Scientist: The target is a MarR family transcriptional regulator from Desulfobulbales: MLLAILTNIDRFLKPFDLTREQLHLLRNLERQQGRTEREIGAATGKSSARTTRILDMLEKKNLIVRQENPEERRSQLVLLTVEGAELRNEMSRLLETLSP

The starting minibinder is: MSSYFDDAVREILAEIGDELSPRQIRNLQEVARSLDRRAERRGIPPEPFAADFLEAFRDLFKLLNQ

Here is the predicted structure of the unmutated complex.
């Protein structure tokens, strides 16, 4: 049951060029309120190394940007791009359609 | 402008549209239009992706609504 759901989610994400892990991180990001990589890792339950790798992939796809953190100069804030926010919103609509 | 994802959604609605609320139908139609625009911007043929989308949506809907 769970394996069949995950497999079909992977097929469903293919037209969007996304993995499940990338979607999970995108859903925890916003366009206007930045979060540090530590905060994102804590919110998604992922190690710092895995979080950084997924964020690097999202940045290469132009779905996020990293900005200077005025509160802590040695860290960066992660925000969605316009394209990243559009994609997150599309996925939210699709997930709503699949649920009663 | 291509309409391959729109066509896929029309097939879904013909099959299970009476099981969906008006809001679910609107959401599905909006996403399909967005996917058609995305494919057009990227300059890639959307047909295999529209077929994958249709099959995956059908299978997920059955699994999640049993």
């Amino acid at each position: 049951m769970l394996l069949a759901i995950l497999t079909n989610i992977d097929r469903f994400l293919k037209p969007f060029d996304l993995t499940r892990e990338q979607l999970h991180l995108l859903r925890n990001l916003e366009r206007q309120q930045g979060r540090t990589e530590r905060e994102i890792g804590a919110a998604t339950g992922k190690s710092s190394a895995r979080t950084t790798r997924i964020l690097d992939m999202l940045e290469k796809k132009n779905l996020i940007v990293r900005q200077e953190n005025p509160e802590e100069r040695r860290s960066q804030l992660v925000l969605l791009t316009v394209e990243g926010a559009e994609l997150r919103n599309e996925m939210s609509r699709l997930l709503e359609t699949l649920s009663p | 402008m291509s309409s391959y994802f729109d066509d896929a959604v029309r097939e879904i609605l013909a099959e299970i549209g009476d099981e969906l609320s008006p809001r679910q139908i609107r959401n599905l139609q909006e996403v399909a239009r967005s996917l058609d625009r995305r494919a057009e911007r990227r300059g890639i043929p959307p047909e295999p992706f529209a077929a994958d989308f249709l099959e995956a949506f059908r299978d997920l809907f059955k699994l999640l609504n049993q």

Colleague: All structures and binding effects discussed here are computed predictions, not measurements.

Scientist: In the binder's third helix, F57 rests against the target's F12, T97 and L98. What does F57Y do?

Colleague: It gives a predicted gain and becomes the reference. Tyrosine packs on the target's L94 and L98 and hydrogen-bonds to T97, including its backbone. The hydroxyl probably adds a polar anchor while the ring preserves hydrophobic contact.

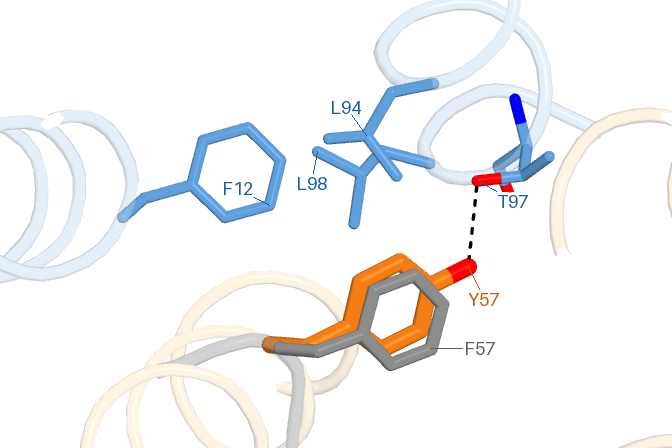
F57Y beside target F12, L94, T97 and L98, with the old side chain gray, the new one orange and target residues blue. Only one of the repeated predictions is pictured each time, with dashes for its possible hydrogen bonds; the text follows the consensus of the predictions, so the two can differ.

Scientist: Nearby, D59 forms a salt bridge with the target's R11. What about D59S?

Colleague: Predicted affinity increases, so this is the new reference. Serine gives up the bridge and sits against the target's N8. An exposed ion pair may be worth little here, though the contacts don't fully explain the gain.

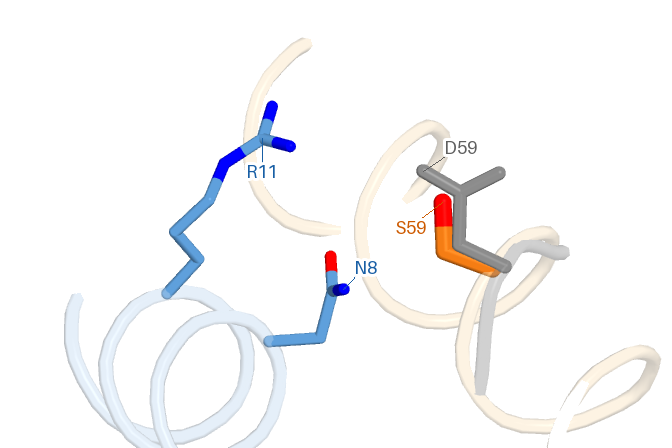
D59S with target N8 and R11.

Scientist: Next is Q24K+N65H. Q24, in helix 2, touches the target's T97 and bonds to its E96 backbone, while N65, in helix 3, bonds to its L98 backbone.

Colleague: The pair comes out ahead in the prediction and is carried forward. Lysine lies along E96 and T97 and bonds to the target's S99 backbone, while histidine packs on P100. Both may help hold the target's tail, but their contributions can't be separated.

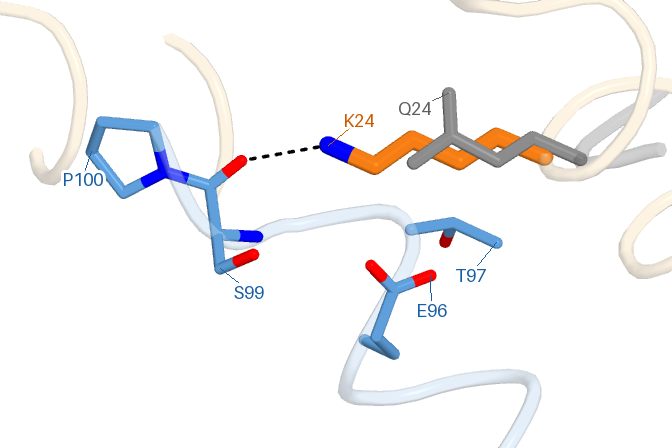
Q24K with target E96, T97, S99 and P100.

Scientist: D52, in helix 3, pairs with the target's R11. How does D52N fare?

Colleague: It is predicted to be harmless, with no gain, so the reference stays. Asparagine hydrogen-bonds to R11, suggesting that the charge is dispensable.

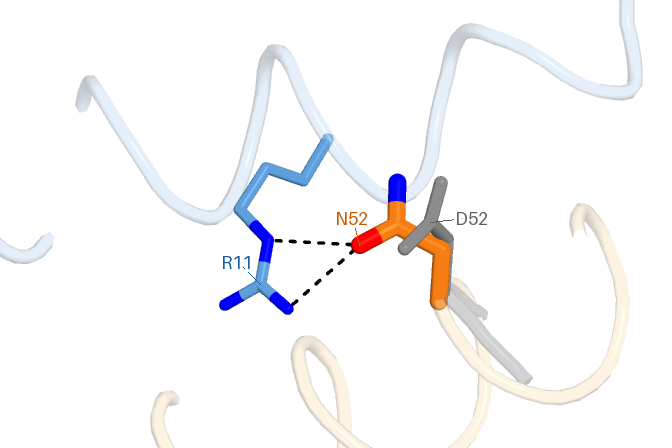
D52N with target R11.

Scientist: And K24T, replacing the lysine that spans the target's E96, T97 and S99?

Colleague: That is a predicted loss, and lysine stays. Threonine touches only T97, probably being too short to reach the S99 backbone.

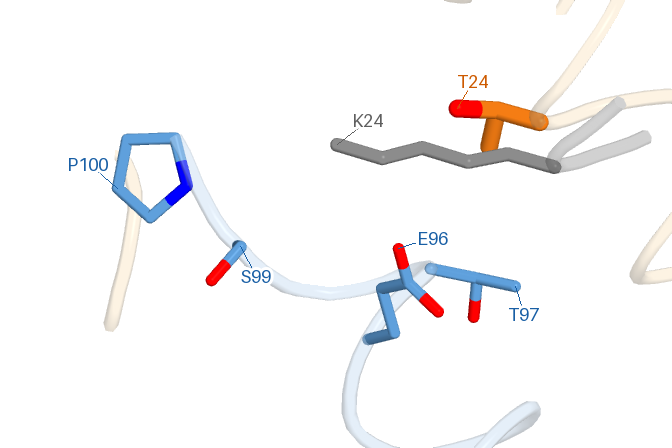
K24T with target E96, T97, S99 and P100.

Scientist: Consider N27D+L60Y. N27, in helix 2, leans on the target's R93, and L60, in helix 3, nestles among its I5, N8, I9, F12 and L98.

Colleague: This design is computed to be unfavorable and is dropped. Aspartate gains a salt bridge to R93, but tyrosine keeps only N8 and L98. The ring may fit leucine's niche poorly, although this design can't isolate the cause.

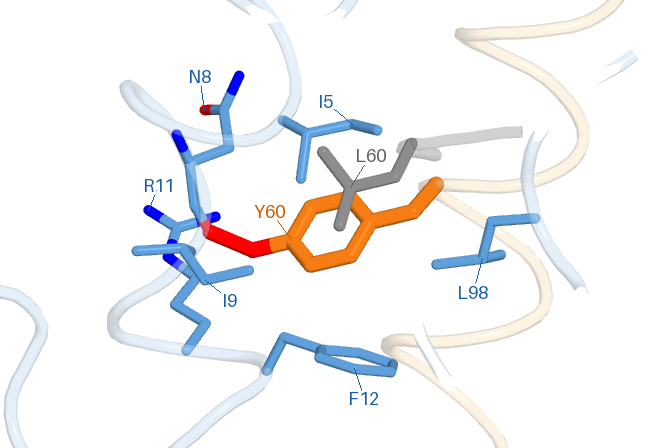
L60Y with target I5, N8, I9, R11, F12 and L98.

Scientist: Y57G+L60M changes that same leucine and the tyrosine that holds the target's L94, T97 and L98. What happens?

Colleague: Predicted affinity decreases sharply, so the reference stands. Methionine retains most of leucine's neighbors, whereas glycine only grazes the target's F12. Losing the ring and its hydrogen bonds is the likelier cause, and glycine may also loosen the helix.

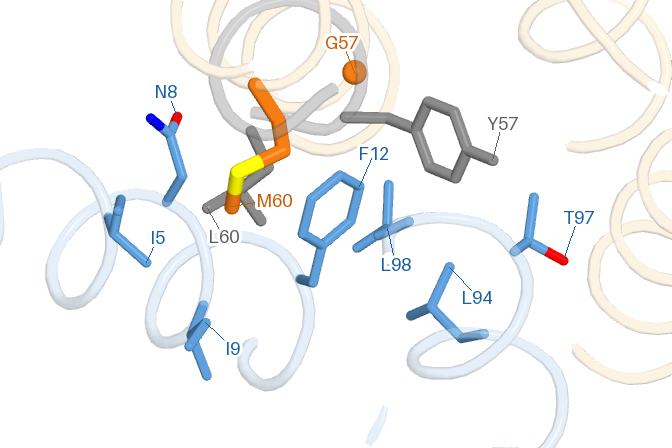
Y57G+L60M with target I5, N8, I9, F12, L94, T97 and L98.

Scientist: In helix 3, F53 contacts the target's F12 and L94, and L63 its M1, A4 and I5. What of F53E+L63V?

Colleague: It comes out behind in the prediction and is set aside. The binder docks differently, and neither new residue keeps a steady contact. A charge facing hydrophobic residues and a shorter side chain at 63 could both contribute.

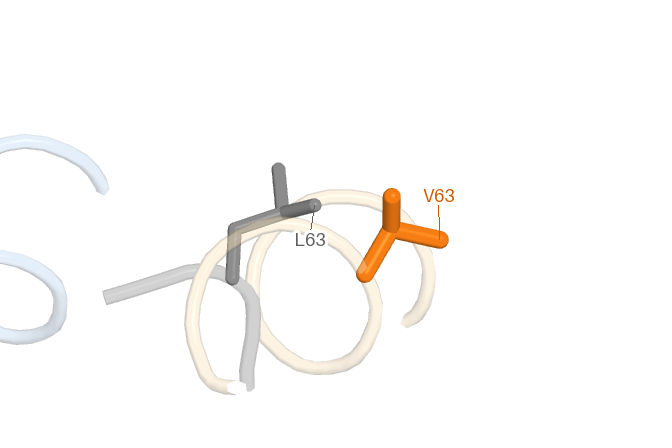
L63V, with the old binder laid onto the new pose and no target residue close enough to draw.

Scientist: R42, in helix 2, only brushes the target's D17, and D52 still pairs with its R11. How about R42T+D52E?

Colleague: The prediction is essentially unchanged, as is the reference. Threonine makes no lasting contact, and glutamate trades the bridge for packing on the target's P15. Neither original interaction seems essential.

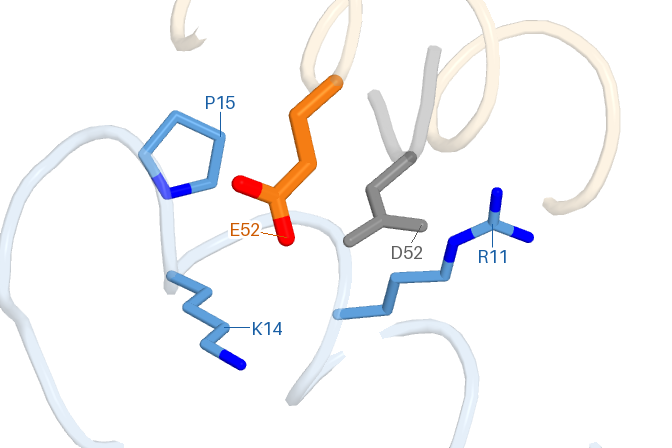
D52E with target R11, K14 and P15.

Scientist: Now L35W+F49I. L35, in helix 2, touches the target's P15 and F16, and F49, in helix 3, touches P15.

Colleague: Together they are predicted to be helpful and become the reference. Tryptophan reaches the target's F12, F16, L18 and L87, while isoleucine covers F12, P15 and F16. They plausibly fill this hydrophobic patch better, though neither earns the credit alone.

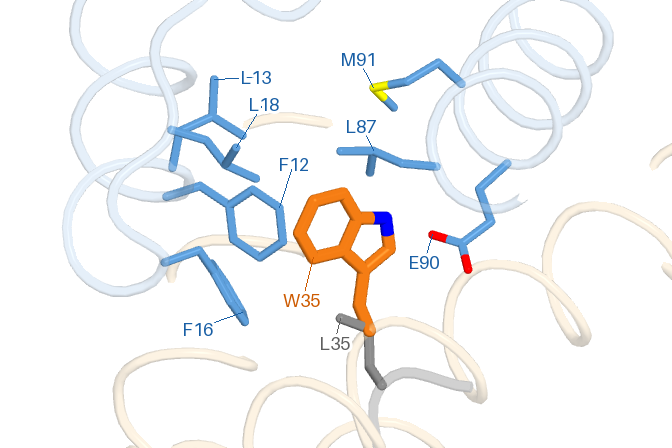
L35W with target F12, L13, F16, L18, L87, E90 and M91.

Scientist: What about S34A+W35L? That changes the tryptophan on this patch and the neighboring serine, which hydrogen-bonds to the target's E90.

Colleague: The predicted loss is large, so both residues stay. Alanine touches E90 without bonding, and leucine retreats to the target's P15 and F16. Losing a polar anchor and deeper packing together probably explains it.

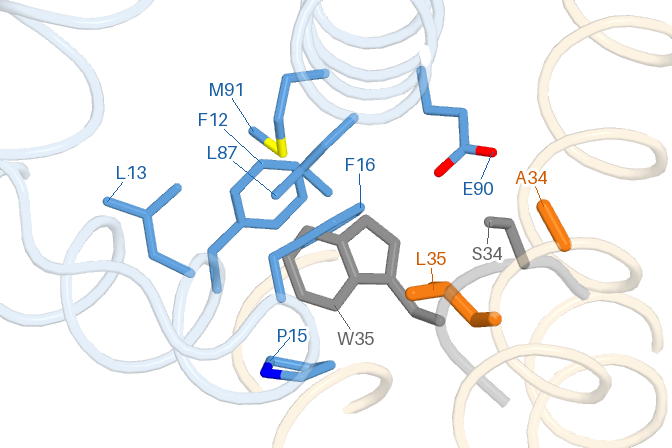
S34A+W35L with target F12, L13, P15, F16, L87, E90 and M91.

Scientist: K24Q+S59D restores two starting residues. K24 currently reaches the target's S99 backbone, and S59 hydrogen-bonds to its N8.

Colleague: Predicted affinity decreases, and the reference holds. Glutamine bonds to the target's E96 backbone instead, and aspartate regains the R11 bridge. As earlier, that bridge seems a poor trade, though either substitution could be responsible.

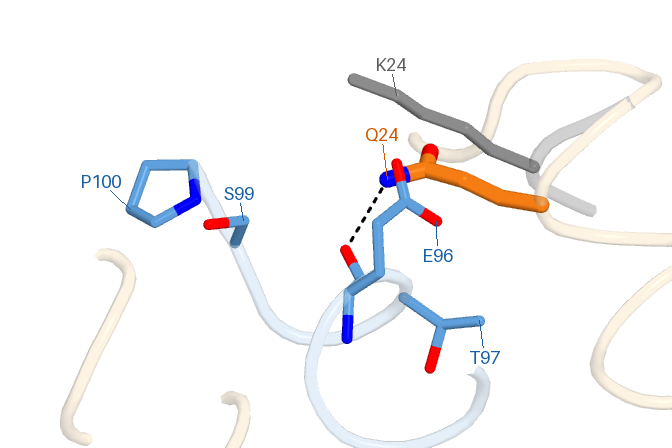
K24Q with target E96, T97, S99 and P100.

Scientist: In helix 2, N27 now touches the target's R93 and bonds to its E96, while Q29 has no stable contact. What does N27D+Q29R do?

Colleague: It is computed to be neutral and isn't adopted. Aspartate swaps the E96 bond for an R93 salt bridge, perhaps an even exchange. Arginine at 29 finds no steady partner either.

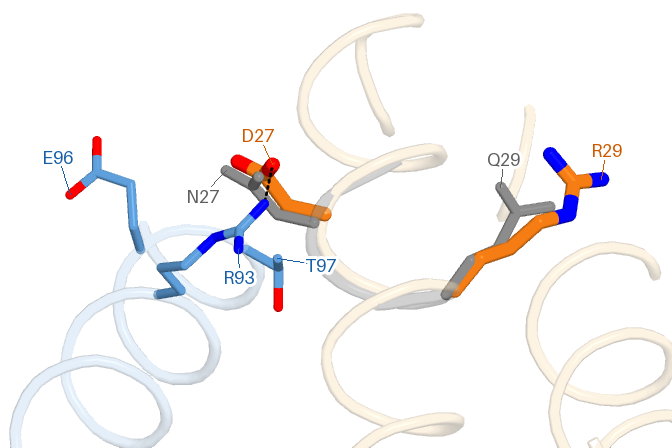
N27D+Q29R with target R93, E96 and T97.

Scientist: Then E30Y+Y57N. E30, in helix 2, pairs with the target's R93, and Y57 holds its L94, T97 and L98.

Colleague: This falls far behind in the prediction and is discarded. The new tyrosine packs on the target's E90 and R93 without an ion pair, and asparagine touches only F12. Both designs that remove the ring at 57 fare badly, suggesting it matters, though each carries another substitution.

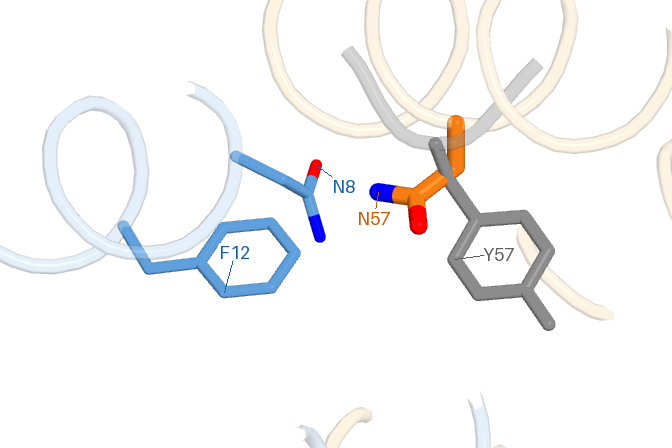
Y57N with target N8 and F12, the old binder laid onto the new pose.

Scientist: How does K24H+W35L compare? Lysine contacts the target's E96, T97 and S99, and tryptophan its F12, F16, L18 and L87.

Colleague: It is predicted to be harmful, so the reference remains. Histidine keeps E96 and T97 but misses S99, and leucine again covers only P15 and F16. Shorter reach at either position could account for it.

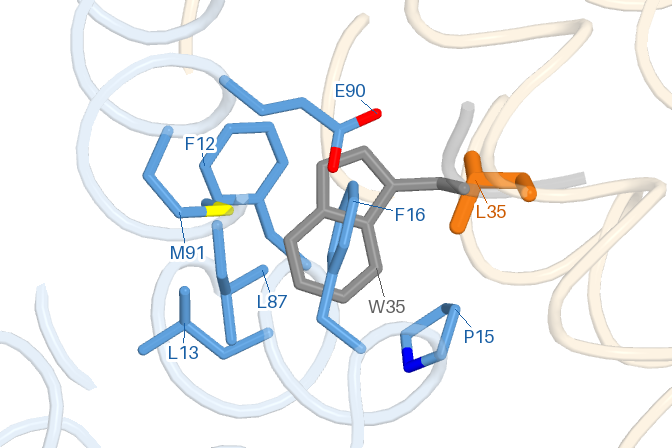
W35L with target F12, L13, P15, F16, L87, E90 and M91.

Scientist: And S34P, at the helix 2 serine that bonds to the target's E90?

Colleague: It is computed to be strongly unfavorable, and serine stays. Proline touches E90 but cannot donate a hydrogen bond. It probably also distorts the helix, which would fit W35 losing contact with the target's L18.

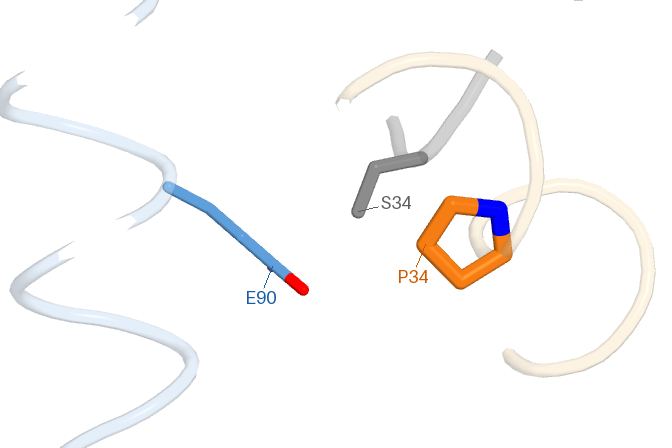
S34P with target E90.

Scientist: E55, in helix 3, makes only glancing contact with the target's N8. What about E55N?

Colleague: Predicted affinity holds steady, and the reference is kept. Asparagine is just as peripheral, so this position probably contributes little.

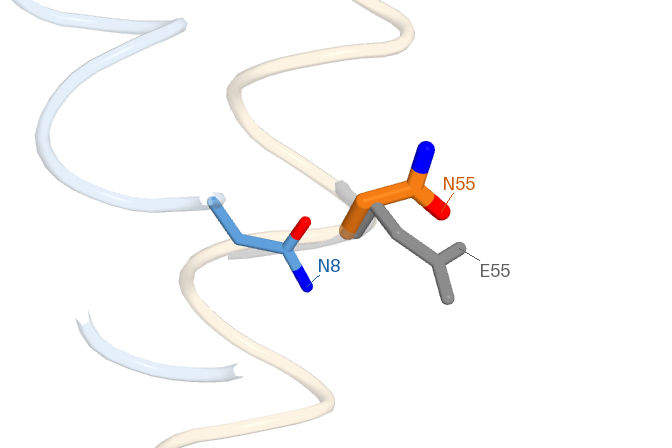
E55N with target N8.

Scientist: What does N27D do alone, given asparagine's contacts with the target's R93 and E96?

Colleague: It comes out level in the prediction and isn't taken up. Aspartate bridges to R93 but sits near the negative E96, so attraction and repulsion may cancel. This also points toward L60Y as the trouble in N27D+L60Y, though the reference has since changed.

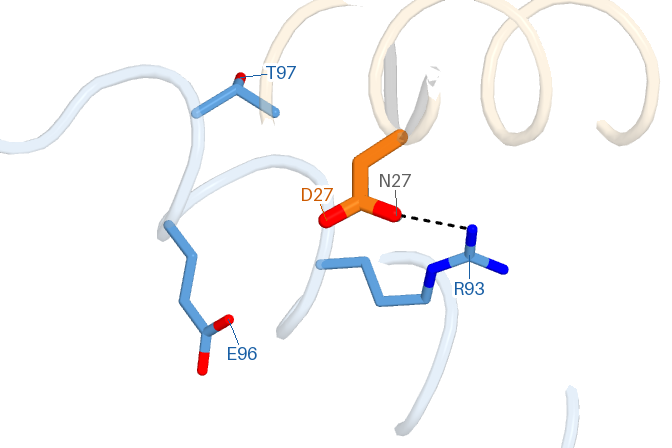
N27D with target R93, E96 and T97.

Scientist: Which design is best overall?

Colleague: The one carrying Q24K+L35W+F49I+F57Y+D59S+N65H, which is far ahead of the start in the prediction and has a confidently modelled interface: MSSYFDDAVREILAEIGDELSPRKIRNLQEVARSWDRRAERRGIPPEPIAADFLEAYRSLFKLLHQ

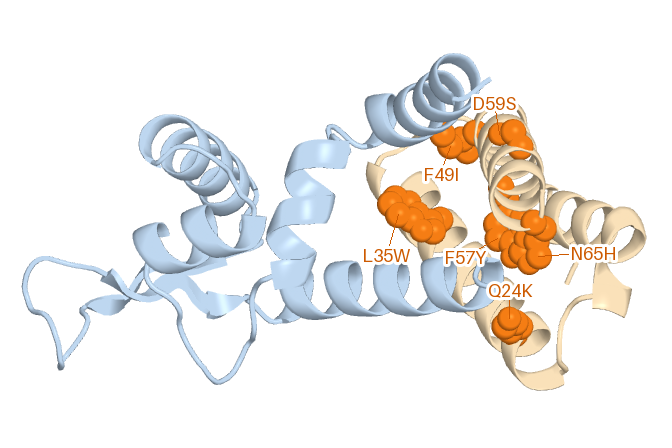
The final complex, with the target pale blue, the binder pale orange and side chains that differ from the start as orange spheres.

Scientist: So what does this target want from a binder?

Colleague: The predictions favor hydrophobic packing bordered by hydrogen bonds. The binder's W35 and I49 cover the patch around the target's F12 and F16, with F53 also against F12. Position 57 favors tyrosine, whose ring meets L94 and L98 while it bonds to T97, and leucine at 60 suits the niche by I5 and I9. At the edges, the predictions favor a long lysine at 24 reaching the target's S99 backbone, and serines at 34 and 59 facing its E90 and N8.

Extra salt bridges offer little predicted benefit, and binder positions 27, 29, 42, 52 and 55 tolerate the substitutions tried. The clearest things to avoid are proline at 34, threonine at 24 and aspartate at 59. Paired substitutions also argue, less directly, against shrinking 35 or 57, putting tyrosine at 60, or combining a charge at 53 with a shorter residue at 63.